# An antibody Fv against a bacterial SPOR domain-containing protein

The target, a SPOR domain-containing protein: MYHVYRERNHSEFSRALMGEFTDLDEARACAQKSIAGREDYNYLIIETDGHVNNYGDLITTVIEESD

The starting Fv, with heavy (HC) and light (LC) chains each numbered sequentially: VH: QVQLVQSGAEVQKPGASVKVSCKASGYTIDAYAINWVRQATGQGLEWMGWMLFYDGETGYAQKFQGRVTLTRNTSISTAYMELTSLRSEDTAVYYCATQFYSPYGPYNEFRYWGQGTLVTVSS VL: DIQLTQSPSSLSASVGDSVTITCRASQGIDDFLAWYQQRPGKVPEVLIYAADYLKSGVPSRFSGSGSGTDFTLTISSLQPEDVATYYCQKPSLNSITFGQGTRLEIK

The predicted pose of the binder on its target:
Amino acid sequence: MYHVYRERNHSEFSRALMGEFTDLDEARACAQKSIAGREDYNYLIIETDGHVNNYGDLITTVIEESD
Amino acid sequence: QVQLVQSGAEVQKPGASVKVSCKASGYTIDAYAINWVRQATGQGLEWMGWMLFYDGETGYAQKFQGRVTLTRNTSISTAYMELTSLRSEDTAVYYCATQFYSPYGPYNEFRYWGQGTLVTVSS
Amino acid sequence: DIQLTQSPSSLSASVGDSVTITCRASQGIDDFLAWYQQRPGKVPEVLIYAADYLKSGVPSRFSGSGSGTDFTLTISSLQPEDVATYYCQKPSLNSITFGQGTRLEIK
């Protein structure tokens, strides 16, 4: 499962989940759309199975980040 | 397919309690808040409360504080809503919905909804 | 508490029309606003979140705009299946709130 996040200026305090996908190409399309025309936004694509660690944080692997 | 499956319709008398279940299937909800929303016939959506599935922390709408209790059973991916001291105006469809949670914000929309559970309160 | 007030409460329009529904927040909420469609007899479904982001699979005739206090949902080229009640929502856990809803019918 891939999660696509949008952030404002790389701040995790502004991180919003834009979509969940099984297909990475769909995730990339969502990521590009989520920041299109908005220079103050960046995206992050992660892979997860939806489980959290002992602190309640989602267990993730970073797949791709925008500049 | 991701689904939230709720327990069946309930008929209760005034003063009684009801407990509605919401089971996630095909979907891991550990990183989500489970929200409960009700809707009386012909009326709008009324938010009741949220529960963080990971640790069971809750927040309640002021209107329902003291009458609603949200709980979960993590081993079966199930959330519960219990409403006590039922009145006829509690007659409504009750929905559960998932909302991705981040402790850092901003907060996401209610992405997946259960099918609803009709609770009828009549004498 | 932050209130969301939708306008109009109901409207009737013809297939092919463009319609606009507004949502006003009593205080600034940045772009933390979602729009839901509830078709008759169905559960609510999200259309738009983050004020202007269209959920995957939702027809492109739906669009959202706004930030701060004033938000709009626009349906261009209205279709018969768009008969529904539309709700705006502030999803922030510190004060989750729905607007009162806007009923859309086809005349």
């Amino acid at each position: 499962m891939y999660h696509v996040y949008r952030e404002r200026n790389h701040s995790e305090f502004s991180r919003a989940l834009m979509g969940e996908f099984t297909d990475l190409d769909e995730a990339r399309a969502c990521a590009q759309k989520s920041i299109a025309g908005r220079e103050d936004y960046n995206y992050l694509i992660i892979e997860t199975d939806g489980h959290v660690n002992n602190y309640g944080d989602l267990i993730t692997t970073v797949i791709e980040e925008s500049d | 397919q991701v689904q939230l499956v709720q327990s069946g319709a309930e008929v209760q008398k005034p003063g009684a309690s009801v407990k509605v279940s919401c089971k996630a299937s095909g979907y891991t909800i550990d990183a989500y808040a489970i929200n409960w929303v009700r809707q009386a016939t012909g009326q709008g959506l009324e938010w009741m409360g949220w529960m963080l599935f990971y640790d069971g922390e809750t927040g309640y709408a002021q209107k329902f504080q003291g009458r609603v209790t949200l709980t979960r059973n993590t081993s079966i991916s199930t959330a519960y809503m219990e409403l006590t001291s039922l009145r006829s105006e509690d007659t409504a469809v009750y929905y559960c919905a998932t909302q991705f949670y981040s402790p850092y914000g901003p907060y996401n929309e209610f992405r997946y909804w259960g099918q609803g559970t009709l609770v009828t309160v009549s004498s | 508490d932050i209130q969301l007030t939708q306008s109009p409460s109901s409207l009737s329009a013809s297939v092919g029309d463009s319609v606009t529904i507004t949502c006003r927040a009593s205080q600034g909420i940045d772009d933390f606003l979602a729009w839901y469609q509830q078709r008759p007899g169905k559960v609510p479904e999200v259309l738009i979140y983050a004020a202007d982001y269209l959920k995957s699979g939702v027809p492109s005739r739906f669009s959202g705009s706004g930030s701060g206090t004033d938000f709009t949902l626009t349906i261009s080229s209205l279709q018969p299946e768009d008969v529904a009640t539309y709700y705006c929502q502030k999803p922030s856990l510190n004060s989750i709130t729905f607007g009162q809803g806007t009923r859309l019918e086809i005349k």

The HC loops cover target loop residues E12–R15 and D49–L58, along with strand residue L17. The LC faces target R6, R8 and M18 and the helix bearing C30, K33 and S34. All structures and binding outcomes here are predictions from modelled interfaces, not measurements.

## The heavy-chain loops

What is the verdict on HC Y104→V: help, hindrance or neither? Neither, by prediction. In CDR-H3, valine rests against target E12 and F13 as tyrosine does, so the ring seems dispensable.

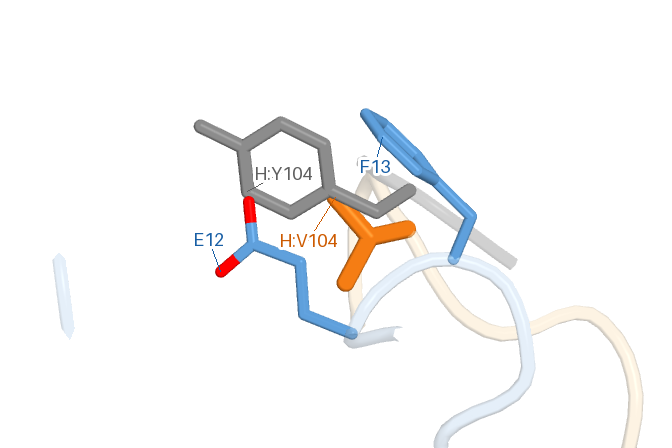
HC Y104→V beside target E12 and F13, with the old side chain gray, the new one orange and target residues blue. These views use one predicted model apiece and draw its polar contacts as dashes; the discussion ignores those that don't recur across predictions.

How would predicted binding shift with HC Y27→N? It would probably not shift. This CDR-H1 position is peripheral: tyrosine grazes target E20, and asparagine grazes target M1.

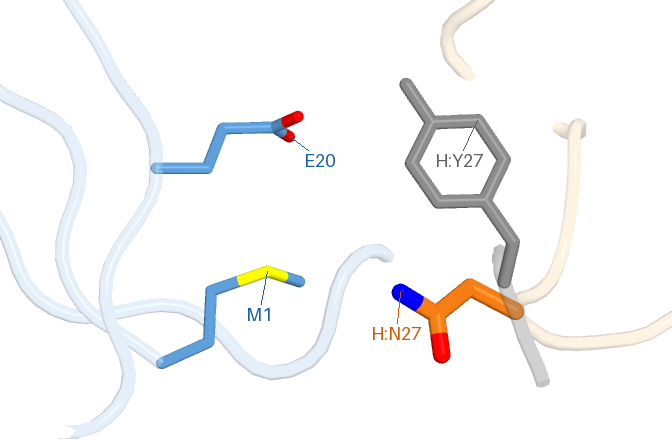
HC Y27→N with target M1 and E20.

Suppose we introduce HC R111→I; what happens? Predicted binding decreases, and no reliable pose emerges. The CDR-H3 arginine only skims target L17–E20, so contacts explain little, though its charge may complement target E20.

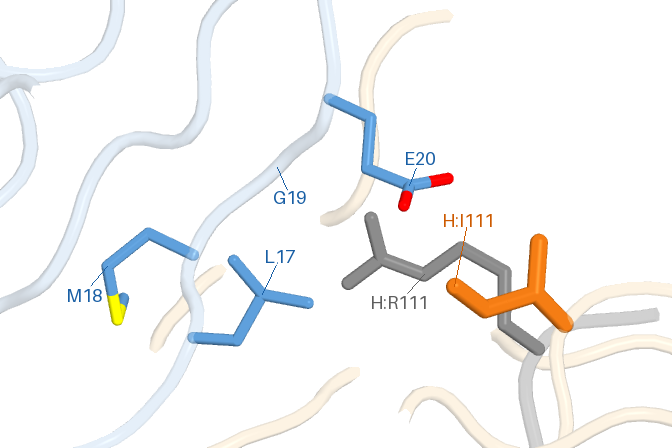
HC R111→I with target L17–E20.

Is a mutant with HC Y54→I, HC Y104→N and LC D52→Y predicted to bind more weakly or more strongly? Weaker binding is expected, and the pose is uncertain. In the parent sequence, HC Y54 lies on target V52, Y55 and G56 and hydrogen-bonds to that loop's backbone, HC Y104 meets target E12 and F13, and LC D52 pairs with target R38. Any of these could be the costly loss.

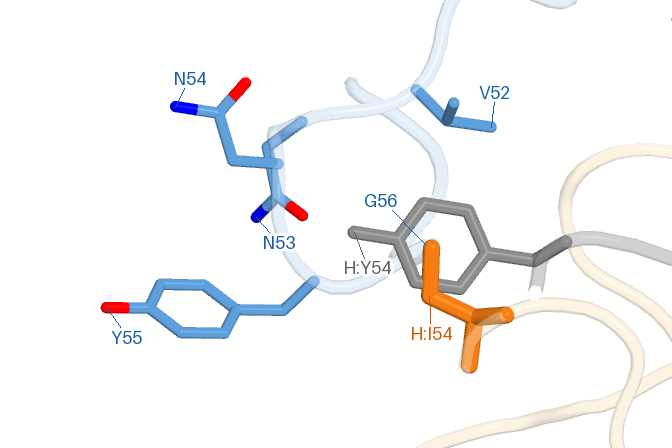
HC Y54→I with target V52–G56.

## CDR-H3 and the light-chain loops

With HC P103→R, HC G105→V and LC Y53→F, does the binder hold on any differently? Yes, it is predicted to hold on better, and this mutant becomes the parent sequence. Arginine forms a salt bridge to target D57 where proline had no lasting contact. Valine settles against target R15 and A16 where glycine offered little. In CDR-L2, phenylalanine keeps tyrosine's packing on target M18, C30, K33 and S34 without its hydrogen bond to the C30 backbone. No edit can be credited alone.

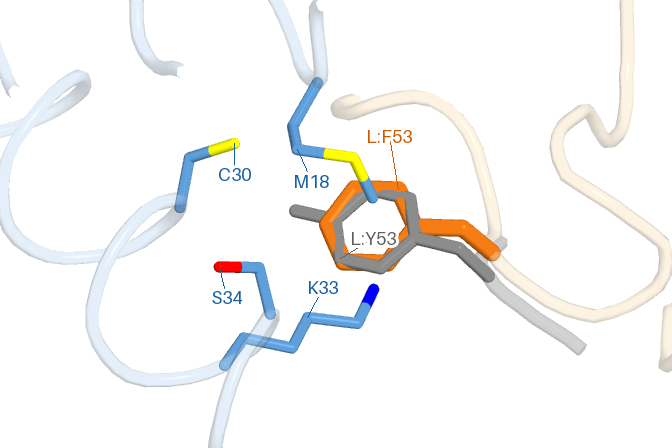
LC Y53→F with target M18, C30, K33 and S34.

Is LC D31→E a help, a hindrance or neither? A large predicted help, and it is carried forward. The CDR-L1 salt bridge moves from target R6 to R8. LC D30 now also pairs with target R8, LC F32 meets target S14, and the LC A50 backbone bonds to target R6. The extra methylene may let the whole loop sit better.

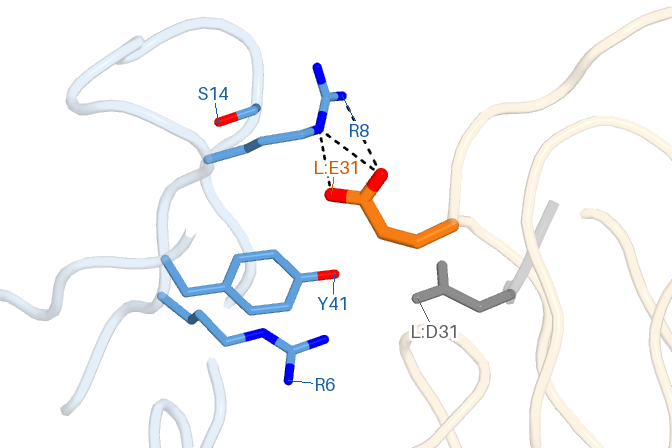
LC D31→E with target R6, R8, S14 and Y41.

How would binding respond to HC Y104→G, HC N108→D and LC E31→D? It is expected to weaken sharply. Glycine gives up most of the contact with target E12, and HC D108 loses asparagine's hydrogen bond to the target L17 backbone. LC D31 returns to target R6, while LC D30 also lets go of target R8. The damage may be shared.

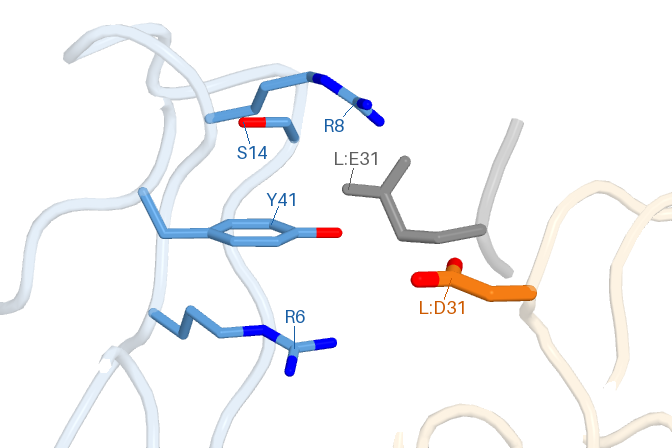
LC E31→D with target R6, R8, S14 and Y41.

What happens if we introduce HC S102→T? Predicted binding increases, and this mutant is the new parent sequence. Serine has no persistent contact, and threonine only brushes target G56 and L58, but HC T28 and D30 gain contacts with target H51. The branched side chain may steady CDR-H3 and act indirectly.

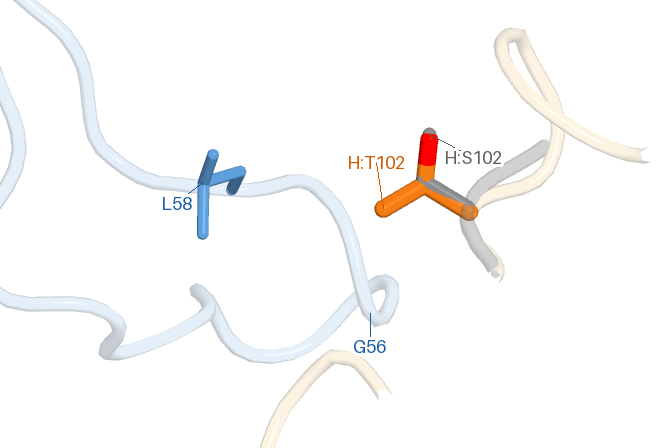
HC S102→T with target G56 and L58.

## CDR-H1, CDR-L1 and their neighbours

Would a mutant with HC D30→Y, HC Y104→W and LC F32→L be expected to bind more weakly or more strongly? Much more weakly, the prediction says. HC Y30 still touches target V52 but loses aspartate's hydrogen bonds to target H51 and the V52 backbone. Tryptophan trades target E12 for F13, and leucine fails to keep phenylalanine's contact with target S14. Their separate costs are unknown.

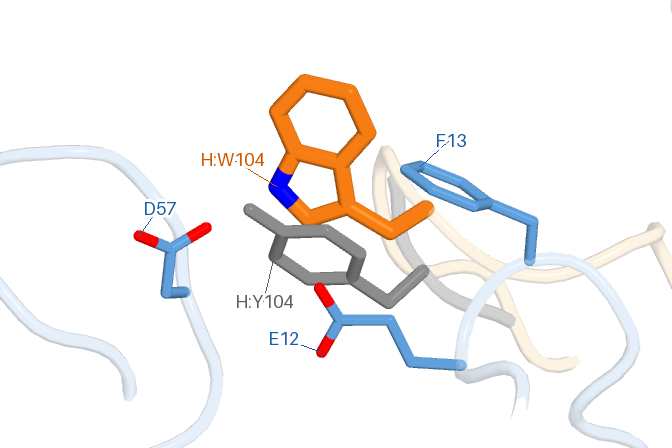
HC Y104→W with target E12, F13 and D57.

Does HC D30→G alone change the binder's hold? Not really, in the model. The side-chain contacts with target H51 and V52 vanish, as does HC Y32's bond to target E20. Glycine makes a backbone hydrogen bond to target G50, which may compensate.

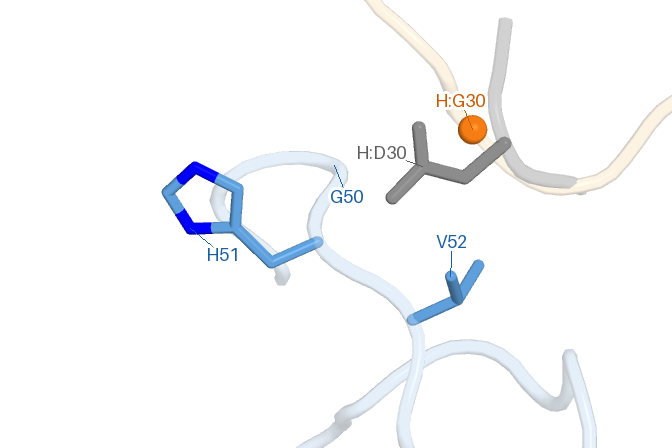
HC D30→G with target G50, H51 and V52.

What is the verdict on HC Y54→N, HC F100→L and HC N108→I? A severe hindrance, by prediction. In CDR-H2, asparagine keeps target V52 but loses Y55 and G56. Leucine preserves phenylalanine's contacts with target H3 and L17. Isoleucine touches target L17 but has no side-chain amide to bond with its backbone. Positions 54 and 108 are plausible culprits, though neither is isolated.

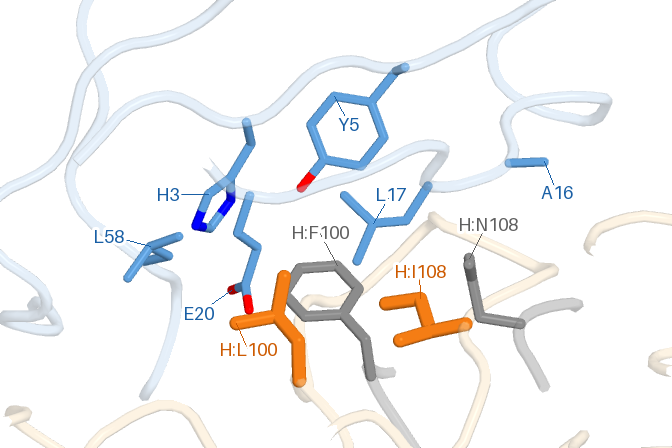
HC F100→L and HC N108→I with target H3, Y5, A16, L17, E20 and L58.

How would binding shift with LC E31→D alone? It is predicted to weaken. Aspartate exchanges the salt bridge to target R8 for one to R6 and adds a hydrogen bond to target Y41. With charge unchanged, glutamate's length appears to be what counts.

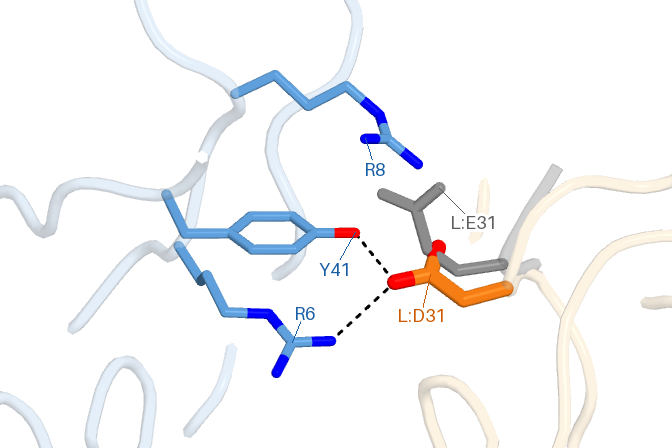
LC E31→D with target R6, R8 and Y41.

Suppose we introduce HC D30→E, HC Y32→L and LC F53→L; what follows? Predicted binding falls steeply, with no dependable pose. The original residues engage target H51 and V52, target E20, and the target patch of M18 and the helix, respectively. Leucine cannot make tyrosine's hydrogen bond and may cover that patch poorly, but the cause is unresolved.

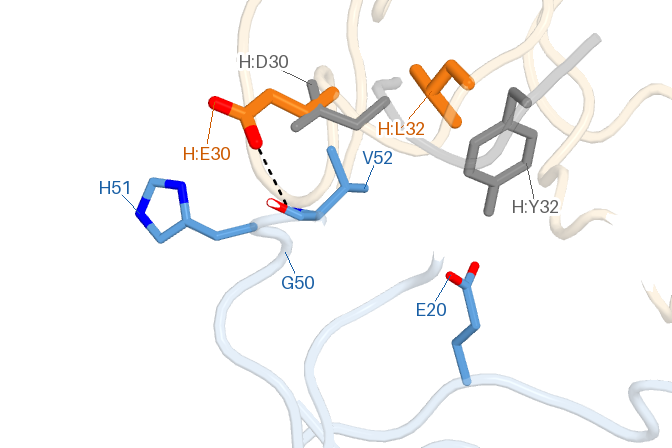
HC D30→E and HC Y32→L with target E20, G50, H51 and V52.

Is the LC F32→E mutant predicted to bind more weakly or more strongly? Far more weakly, in the model. Glutamate finds no stable partner where phenylalanine lay against target S14, and HC N108 loses its bond to the target L17 backbone. Despite nearby target R8, a ring seems more useful here than a third consecutive acid.

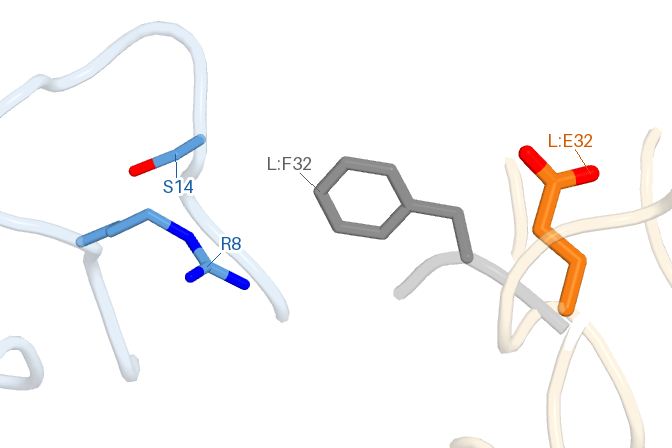
LC F32→E with target R8 and S14.

With HC Y32→W, HC V105→M and LC E31→R, does the hold change? Yes, it is predicted to loosen greatly, and the Fv docks differently. Tryptophan moves from target E20 to R15, methionine leaves target Y5, R15 and A16 for G56 and L58, and arginine ends up at target D49–H51. Reversing the charge opposite target R8 could drive this, as could the bulkier HC residues.

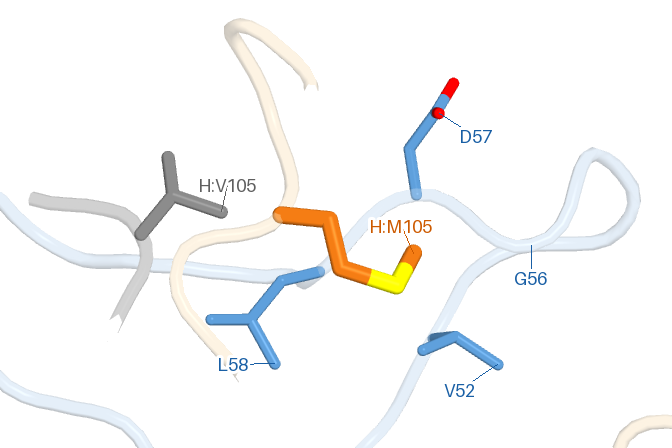
HC V105→M with target V52, G56, D57 and L58, the old binder laid onto the new pose.

Is HC D30→V a help, a hindrance or neither? Neither, as modelled. Valine keeps contact with target V52 but drops aspartate's hydrogen bonds, which again look expendable.

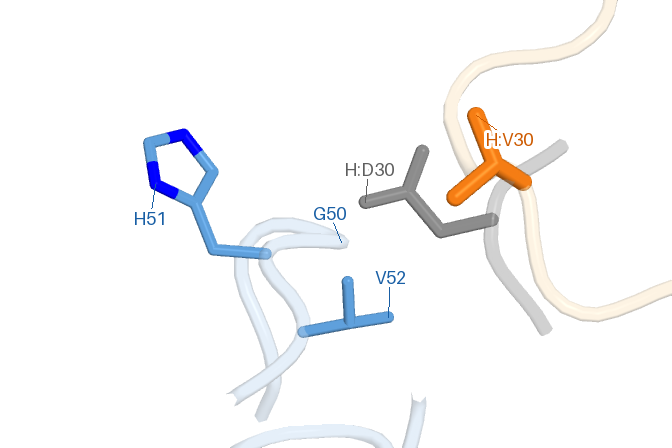
HC D30→V with target G50, H51 and V52.

How would binding shift with HC D30→Q? It is expected to stay about level. Glutamine reproduces aspartate's contacts with target H51 and V52, suggesting that the charge is unnecessary.

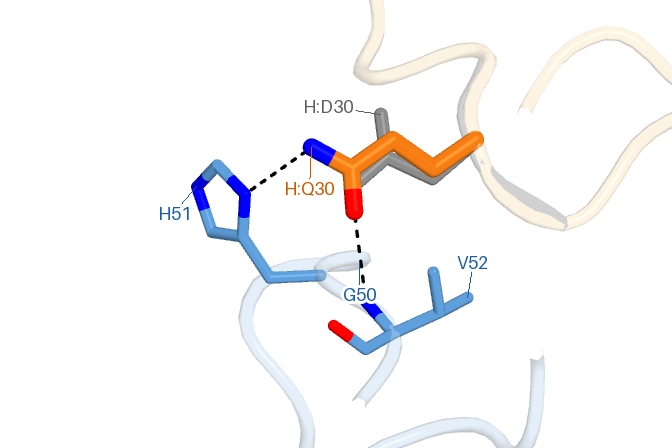
HC D30→Q with target G50, H51 and V52.

## The whole interface

The best design carries HC S102→T, P103→R and G105→V with LC D31→E and Y53→F. It has a confidently modelled interface and is predicted to bind far better than the starting Fv.

Its sequence: VH: QVQLVQSGAEVQKPGASVKVSCKASGYTIDAYAINWVRQATGQGLEWMGWMLFYDGETGYAQKFQGRVTLTRNTSISTAYMELTSLRSEDTAVYYCATQFYTRYVPYNEFRYWGQGTLVTVSS VL: DIQLTQSPSSLSASVGDSVTITCRASQGIDEFLAWYQQRPGKVPEVLIYAADFLKSGVPSRFSGSGSGTDFTLTISSLQPEDVATYYCQKPSLNSITFGQGTRLEIK

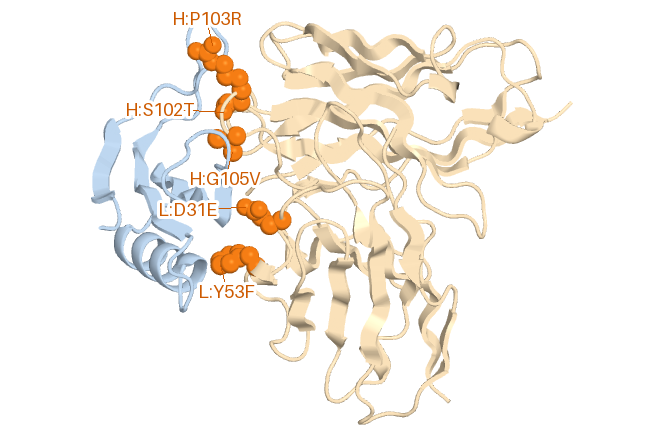
The final complex, with the target pale blue, the binder pale orange and side chains that differ from the start as orange spheres.

## What this target wants

The predictions favor an acidic, aromatic LC face. Single edits support glutamate over aspartate at LC 31, facing target R8, and phenylalanine over glutamate at LC 32, against target S14. In the best model, LC D30 also pairs with target R8, LC D52 pairs with target R6 and R38, and LC F53 covers target M18 and the helix.

In CDR-H3, they favor threonine over serine at HC 102 and arginine over isoleucine at HC 111. With support only from combined edits, they also favor arginine at HC 103 for target D57, valine at HC 105 for target R15 and A16, asparagine at HC 108 for the target L17 backbone, and, in CDR-H2, tyrosine at HC 54 for target V52–G56.

There is room to vary HC 27 (asparagine), HC 30 (glycine, valine or glutamine) and HC 104 (valine). The predictions argue against shortening the acid at LC 31, replacing the ring at LC 32, or changing several contact residues at once, which usually fares worse here.